User: What chemical problem does this site on a bacterial BrnT family toxin pose for a nanobody?

Reply: It mixes aromatic and aliphatic side chains with charged ones, many of them glutamates. A binder has to cover the nonpolar patches without stranding a charge, while finding partners for exposed backbone groups. The structures and binding effects discussed here are all computed predictions, and none is a measurement.

User: These are the sequences, numbered consecutively along each chain rather than by an antibody scheme.

Target: MELVFEWDPEKERENIEKHGVDFEAAERIFFDYCRMERYDDDSSEDEDRWQTMGEFDDVLFVVFTERGNAIRIISARIAEPFERRIYYGNSETHGWQRVNP

Starting nanobody: QVQLVESGGGLVQAGGSLRLSCAASGYTSSISPTGWYRQAPGKERELVAGILVSSGLTYYADSVKGRFTISRDNAKNTVYLQMNSLKPEDTAVYYCAALVSSSGGYMYWGQGTQVTVSS

A model of the two together, with the target as the first chain:
């Protein structure tokens, strides 16, 4: 099964209104070789949620969950300055791991 | 064991063209190639082009837009990269990759094929 992306269109509309980022932009960061991810302990309930950062034009911060062979995008925003420093840094800190170490 | 196998690399003069192919072999078939990456000596591996099997959406690095085209043959489970108007800076090892759903998308990698563009 190949990887597919999905999302709730109403959540995307709210995300665009609040953050100015659509979920196609969020999808693109999954192709970033330097992408990093971190498990979201605080938001995980009945299903695991993950945080990820990757660059396509801007460094984005994306929250997602996995459902079978799908990545379901929950929210997306431009990374804050502290997060950008982690993304461009040479070491994995604050629970972040590179997907291609 | 799934293997991604690249082919089509070689030596070519600037302005020339090459077509790379990537096929999934072995125990098949739940792993589909979705992208091409490249790595020049002393540089980090970078995305060249990606394609999603289900949607057909494509993504390209700015440095190759208009010159490279990614495509897919679903019947053969094969992804292609047509490289036109090649430049010496395109010289690199080109890797095929597949994104799979596991902790946000694991990458399975091919062994790479060398592309060398002489001036």
């Amino acid at each position: 099964m190949e990887l597919v992306f999905e999302w709730d269109p109403e959540k995307e509309r709210e995300n665009i209104e609040k953050h100015g980022v659509d979920f196609e932009a969020a999808e693109r960061i999954f192709f970033d070789y330097c992408r990093m991810e971190r498990y979201d302990d605080d938001s995980s309930e009945d299903e695991d949620r993950w945080q990820t950062m990757g660059e396509f034009d801007d460094v984005l911060f994306v929250v997602f969950t996995e459902r079978g062979n799908a990545i379901r995008i929950i929210s997306a925003r431009i990374a804050e300055p502290f997060e950008r420093r982690i993304y461009y840094g040479n070491s994995e800190t604050h629970g972040w791991q590179r997907v291609n170490p | 064991q799934v293997q991604l196998v690249e082919s089509g690399g070689g030596l070519v003069q600037a302005g020339g063209s090459l077509r790379l192919s990537c096929a999934a072999s072995g125990y098949t078939s739940s792993i589909s190639p979705t992208g091409w990456y490249r790595q020049a000596p002393g540089k980090e591996r970078e995305l060249v082009a990606g394609i999603l099997v289900s949607s057909g959406l494509t993504y390209y690095a700015d440095s190759v837009k208009g010159r490279f085209t990614i495509s897919r043959d679903n019947a053969k489970n094969t992804v292609y990269l047509q490289m036109n108007s090649l430049k010496p800076e395109d010289t690199a090892v080109y890797y095929c990759a597949a994104l799979v759903s596991s902790s946000g998308g694991y990458m399975y990698w091919g062994q790479g094929t060398q592309v060398t563009v002489s001036s």

Each step modifies the incumbent, the best design so far, and is compared with it. What does L52W+V53Y in the binder's CDR2 do?

Reply: The variant is predicted to bind far more weakly. In the starting design, binder Leu52 rests against target Phe5, Glu27 and Phe31, and Val53 against target Glu2. The variant has no reliable modelled placement. Two adjacent large rings may crowd this surface, but their effects cannot be separated.

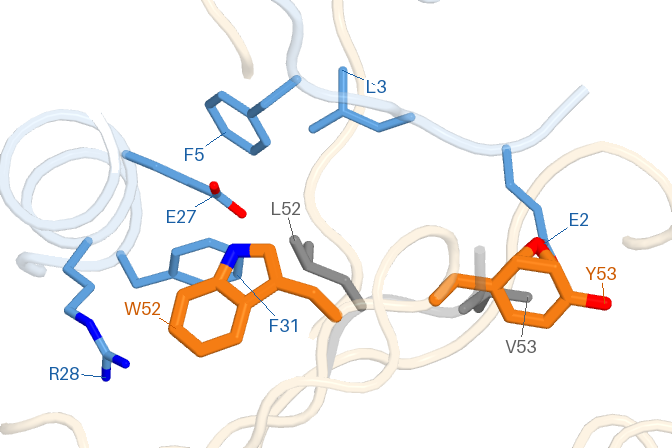
L52W+V53Y near target Glu2, Phe5, Glu27 and Phe31, with old side chains gray, new ones orange and target residues blue. Each close-up shows one of several predicted models, with close polar atoms joined by dashes; some don't hold up in repeat predictions, and the text doesn't count them.

User: What about S29L+S30G in CDR1?

Reply: It ranks lower. Binder Ser29 only grazes target Met1, while Ser30 forms a backbone-to-backbone hydrogen bond with it. Glycine could still make that bond, but its flexibility might loosen the loop. That remains conjecture, since the variant's position is uncertain.

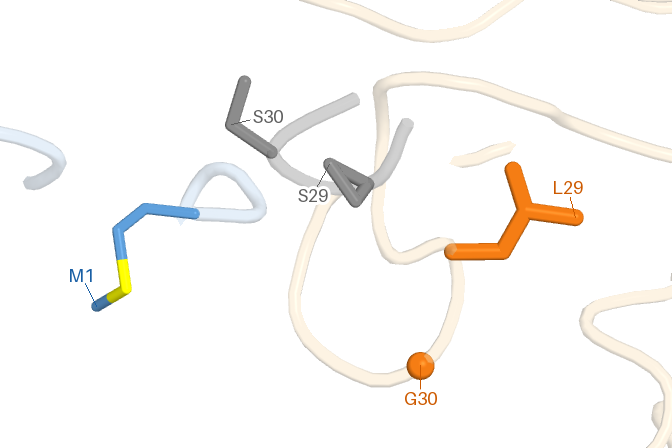
S29L+S30G laid onto the incumbent's pose, beside target Met1.

User: And P33G, in the same loop?

Reply: Predicted affinity is much lower, with no dependable pose. Binder Pro33 has no persistent contact with the target, so contacts do not explain the loss. Proline restricts the backbone and glycine frees it, which suggests a role in shaping CDR1.

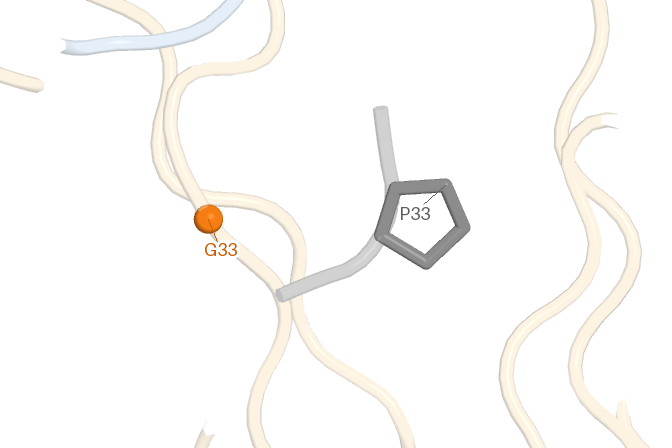
P33G laid onto the incumbent's pose, with no target residue near enough to draw.

User: How does S30P+L57I+S101I+G105D, spanning the three CDRs, fare?

Reply: It is far inferior by the score and cannot be placed with confidence. Binder Ser30 and Gly105 originally make backbone hydrogen bonds to target Met1 and Arg35. Leu57 just brushes target Glu27, and Ser101 the region around Glu66. Proline removes a backbone NH and aspartate brings charge toward an acidic area, but any of the four could be responsible.

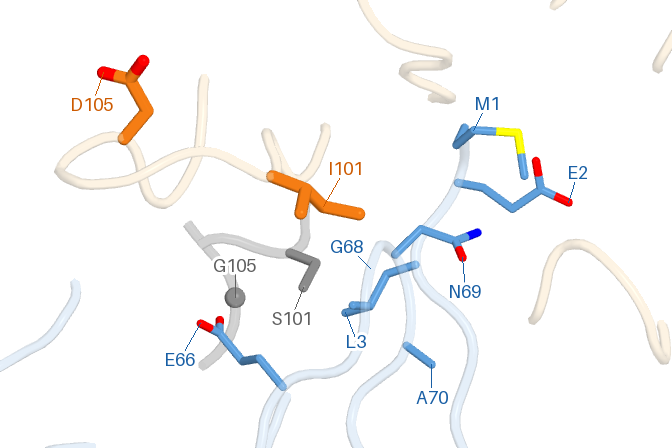
S101I and G105D laid onto the incumbent's pose, with target Leu3, Glu66 and Asn69.

User: What happens with S32Y+L52R+L99Y+S102N?

Reply: Predicted binding is much weaker, and no clear pose emerges. Binder Leu52 and Leu99 both lie against target Phe31, so making one charged and the other bulkier may spoil a nonpolar patch. The step also alters Ser32, which skims target Glu2, and Ser102, whose backbone bonds to target Glu66.

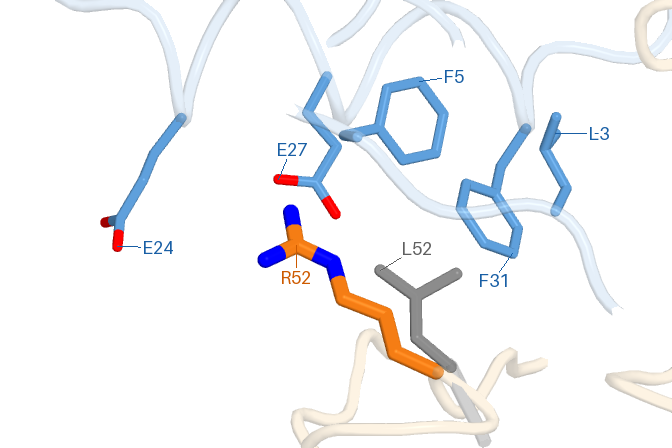
L52R laid onto the incumbent's pose, among target Phe5, Glu24, Glu27 and Phe31.

User: And L52D+S54G+L99M+S101R?

Reply: This ranks far lower, without a trustworthy pose. Aspartate at binder position 52 would put a negative charge near target Glu27 and two phenylalanines, a plausible penalty. However, methionine also replaces the leucine touching target Leu3 and Phe31, and two lightly engaged serines change, so the cause is not isolated.

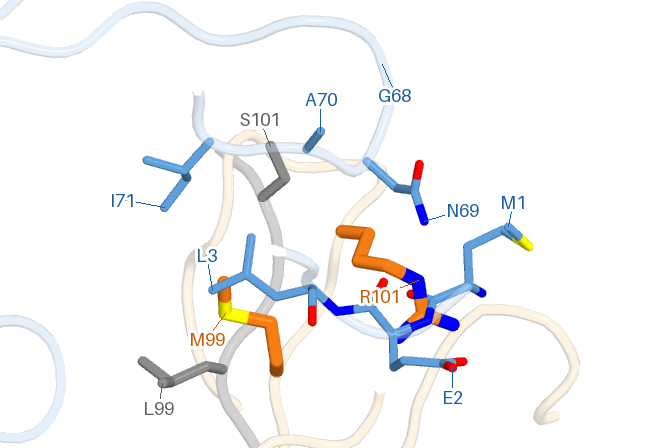
L99M and S101R laid onto the incumbent's pose, near target Leu3, Asn69 and Ile71.

User: What does T34M+V100F do, in CDR1 and CDR3?

Reply: Predicted affinity is lower. Binder Thr34 makes only glancing contact with target Phe31, as Val100 does with target Leu3. Larger nonpolar groups might seem able to fill those gaps, but the variant finds no convincing placement. Light contact need not mean spare room.

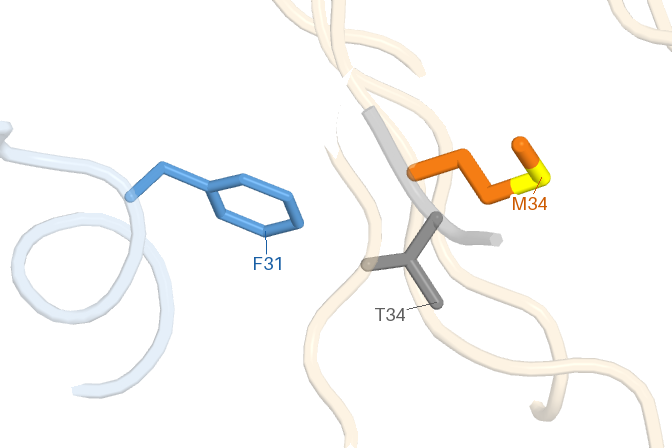
T34M beside target Phe31.

User: What about G104A in CDR3?

Reply: It ranks about level, so the incumbent stays. The backbone hydrogen bond from binder Gly104 to target Glu66 disappears, and alanine lightly touches target Glu37 and Val99. Elsewhere, binder Tyr59 gains contact with target Phe56, so the gains and losses may cancel.

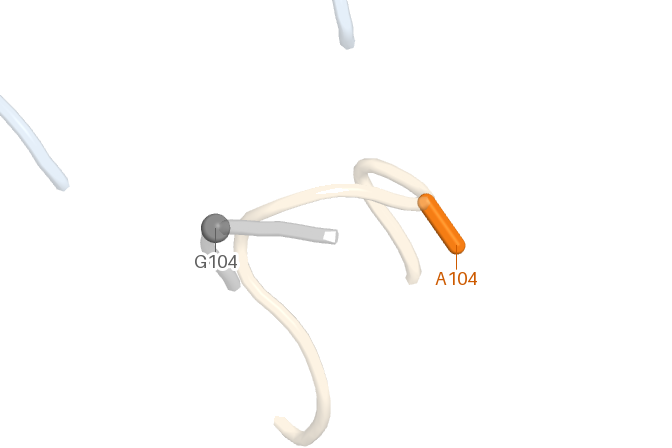
G104A with the old binder laid onto the new pose, and no target residue near enough to draw.

User: And Y59K in CDR2?

Reply: It is predicted to bind more weakly, and its pose is unresolved. Binder Tyr59 hydrogen-bonds to target Glu27 and lies against Arg28 and Phe31. Lysine gives up the ring and would bring a positive charge near Arg28, which may outweigh any attraction to Glu27.

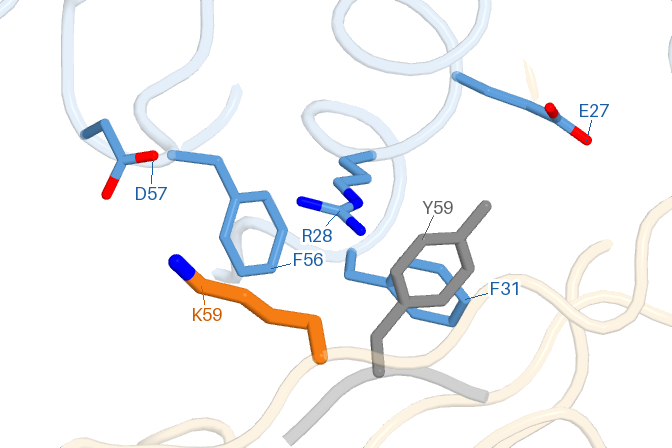
Y59K with target Glu27, Arg28, Phe31 and Phe56.

User: How does T34N+V53I+S101M+S102E fare?

Reply: Predicted binding is far weaker, with no settled pose. The backbone of binder Ser102 bonds to target Glu66, so a glutamate there could meet repulsion. The other substitutions disturb Val53 against target Glu2 and the faint contacts of Thr34 and Ser101, and they may share the blame.

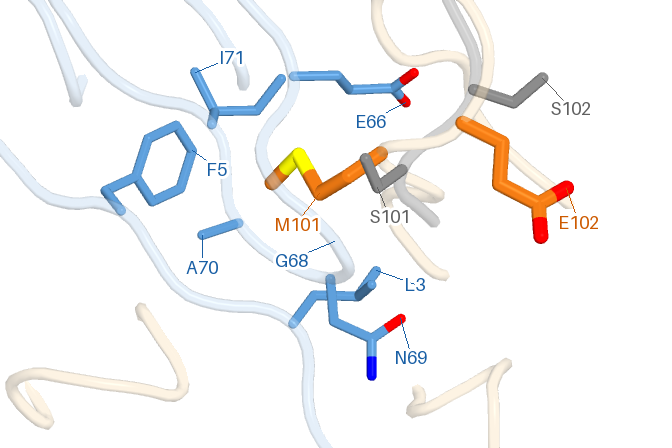
S101M and S102E near target Leu3, Glu66 and Asn69.

User: What about G50D+S101R?

Reply: It is much inferior by the score and lacks a reliable placement. Binder Gly50 sits at the edge of target Phe31, where aspartate could push a charge against the ring. Arginine at 101 might pair with target Glu66, but it could also crowd the space that serine occupies beside Leu3, Gly68 and Ala70.

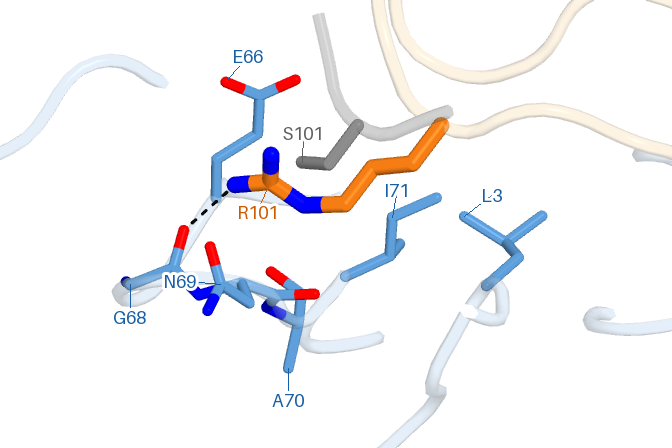
S101R with target Leu3, Glu66, Gly68 and Ala70.

User: What comes of S30R+Y59Q?

Reply: It is predicted to bind more tightly and becomes the incumbent. At binder position 30, the backbone hydrogen bond shifts from target Met1 to Glu2. Gln59 gives up tyrosine's contacts with target Glu27 and Phe31 but hydrogen-bonds to Arg28, and binder Leu52 gains contact with target Glu24. A neutral amide plausibly suits Arg28 better than lysine does, although neither substitution is tested alone.

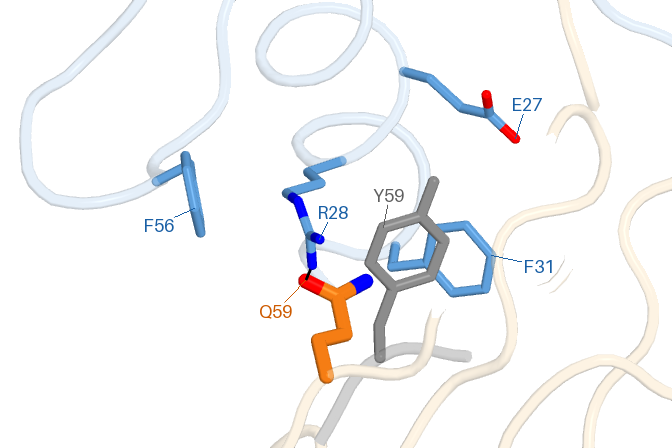
Y59Q with target Glu27, Arg28, Phe31 and Phe56.

User: And L57R in CDR2?

Reply: Predicted affinity is higher, and the substitution is carried forward. Binder Leu57 hardly reaches target Glu24 and Arg28, whereas arginine forms a salt bridge with Glu24. Since this is the only substitution, the gain belongs to it, probably because a long cationic side chain can reach that carboxylate on the helix.

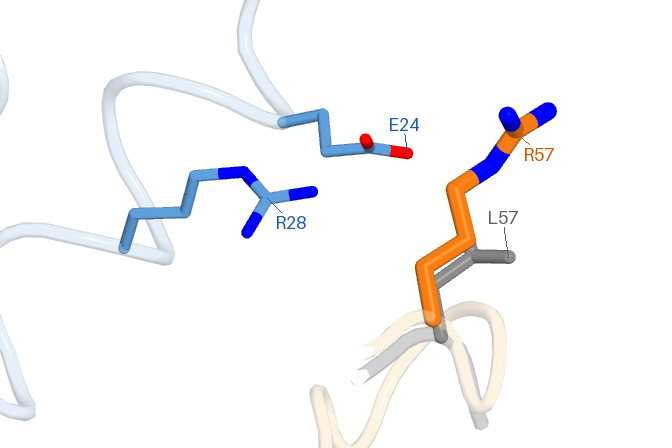
L57R beside target Glu24 and Arg28.

User: What does S29R+S55Y+S101L+S102G do?

Reply: It ranks far lower. Binder Leu101 expands serine's contact with target Asn69 to include Leu3, Glu66, Ala70 and Ile71, and Gly102 retains the backbone bond to Glu66. Arg29 and Tyr55 engage little or nothing. Binder Arg72 gains a salt bridge to target Glu2, and Val53 meets Val4. However, binder Leu52 leaves target Glu24, Ser54 leaves Trp7, and Leu99 trades Phe31 for Phe30. The larger leucine may displace neighboring loops, but the contacts do not clearly explain so large a drop.

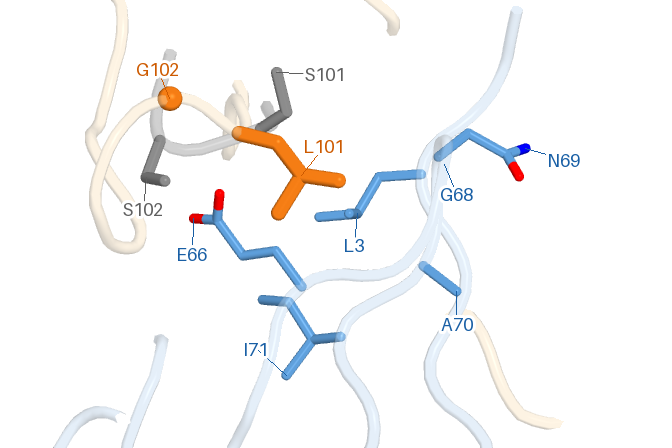
S101L and S102G with target Leu3, Glu66, Asn69 and Ile71.

User: What about S54W+R57K+T58E+M107L?

Reply: Predicted binding is much weaker, and the pose becomes uncertain. In the incumbent, binder Ser54 touches target Trp7 and bonds to Glu27 through both backbone and side chain, an arrangement tryptophan is unlikely to preserve. The step also alters the Arg57 salt bridge partner of target Glu24, Thr58 with its backbone bond to target Arg28, and the peripheral Met107, so no single cause is established.

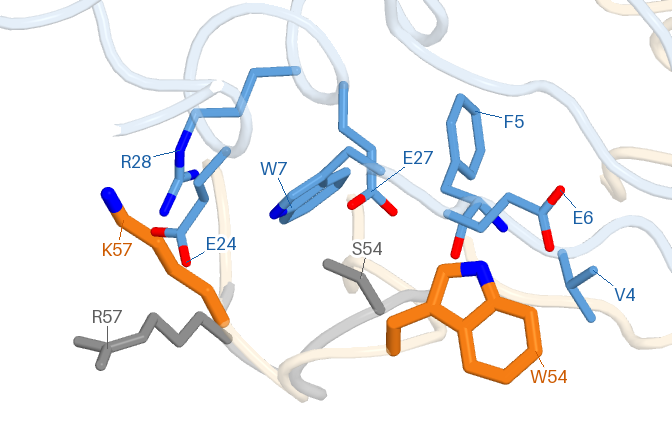
S54W and R57K laid onto the incumbent's pose, with target Trp7, Glu24, Glu27 and Arg28.

User: And L52V+L99I?

Reply: Predicted affinity is essentially unchanged, and the incumbent is retained. Binder Val52 keeps target Glu27 and Phe31, exchanging Glu24 and Arg28 for Phe5. Ile99 keeps target Leu3 and Phe31 but loses Phe5. Binder Val53 loses its backbone bond to target Glu27, while CDR1 gains contacts with target Met1 and Glu2. Both positions appear to tolerate these modest changes in nonpolar shape.

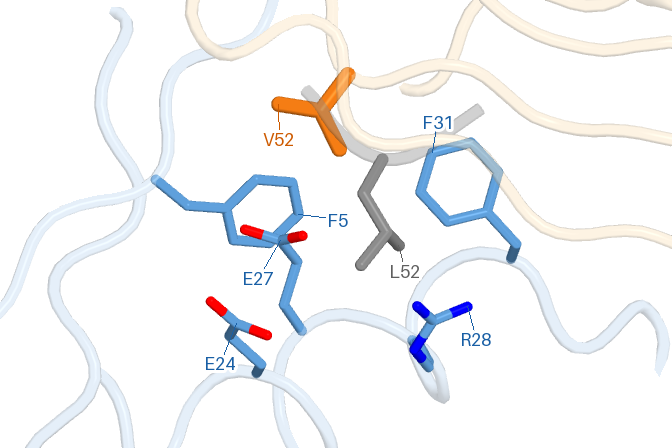
L52V with target Phe5, Glu27, Arg28 and Phe31.

User: How does S32L+L52F+Q59Y+G105V fare?

Reply: It is superior by the score and becomes the incumbent. Binder Val105, where glycine had no lasting contact in the previous incumbent, nestles against target Phe30, Arg35, Phe64 and Ile71 and makes backbone bonds to Arg35 and Glu37. Phe52 meets target Arg28, Phe31 and Phe56, and the restored Tyr59 also reaches Phe56. Leu32 replaces a hydrogen bond to target Glu2 with packing against Glu2 and Leu3. Binder Arg30 gains bonds to the backbone of target Met1 and Gly68, though Tyr37 loses contact with target Tyr33. Better nonpolar coverage is a likely explanation, with credit going to the set as a whole.

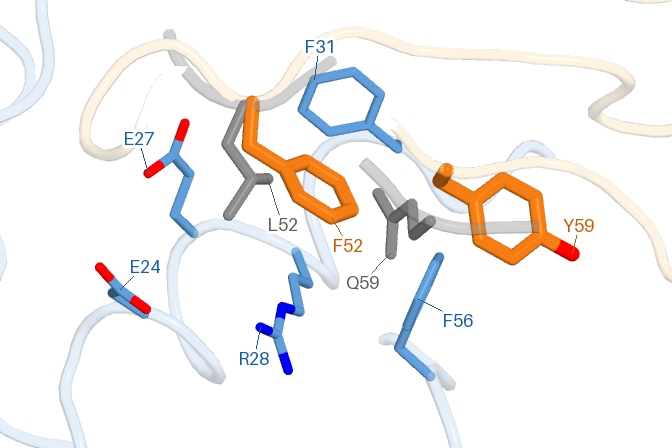
L52F and Q59Y with target Arg28, Phe31 and Phe56.

User: What about M107H in CDR3?

Reply: It ranks lower and is not kept. Binder Met107 lies against target Asn100, and histidine converts that contact into a hydrogen bond. Meanwhile, binder Tyr106 loses its bond to target Glu37, and Phe52 and Tyr59 shift from target Phe56 toward the helix. The new bond apparently fails to repay those losses.

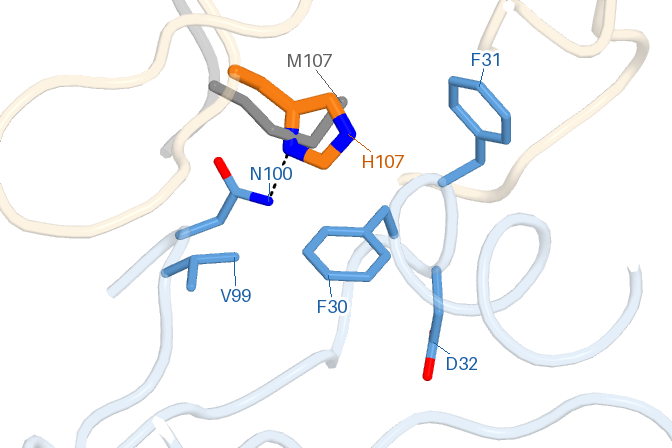
M107H with target Phe30, Val99 and Asn100.

User: Which design is best overall?

Reply: The one carrying S30R+S32L+L52F+L57R+G105V, with position 59 back at its original tyrosine. It ranks far above the starting nanobody, and its modelled interface is confident.

Final nanobody: QVQLVESGGGLVQAGGSLRLSCAASGYTSRILPTGWYRQAPGKERELVAGIFVSSGRTYYADSVKGRFTISRDNAKNTVYLQMNSLKPEDTAVYYCAALVSSSGVYMYWGQGTQVTVSS

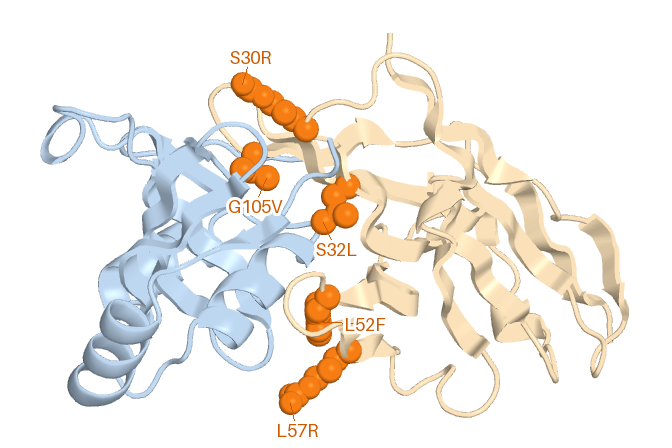
The whole final complex, with the target pale blue, the binder pale orange and side chains that differ from the start as orange spheres.

User: What does this target want from a binder?

Reply: The predictions favor nonpolar coverage of its phenylalanines, bordered by hydrogen bonds. Binder Phe52 and Tyr59 cover the patch around target Phe31 and Phe56, Leu99 meets Phe5 and Phe30, Val105 fits beside Phe30, Phe64 and Ile71, and Leu32 covers Leu3. Framework Tyr37 bonds to the backbone of target Phe31, while Arg45 and Trp109 flank target Tyr33.

Around these, binder Arg30 and Ile31 pair with the target's N-terminal backbone, a small polar Ser54 bonds to target Glu27, and the compact stretch from Ser101 to Gly104 holds target Glu66. Arginine is favored at 57, with a caveat: its salt bridge to target Glu24 is absent from the final model, where it lies near the like-charged Arg28.

The predictions disfavor glycine at binder position 33, lysine at 59 and histidine at 107, each tested alone. Charge or tryptophan at 52, larger residues at 101, and acids at 50, 102 or 105 appear only in losing combinations, so they call for caution on weaker evidence.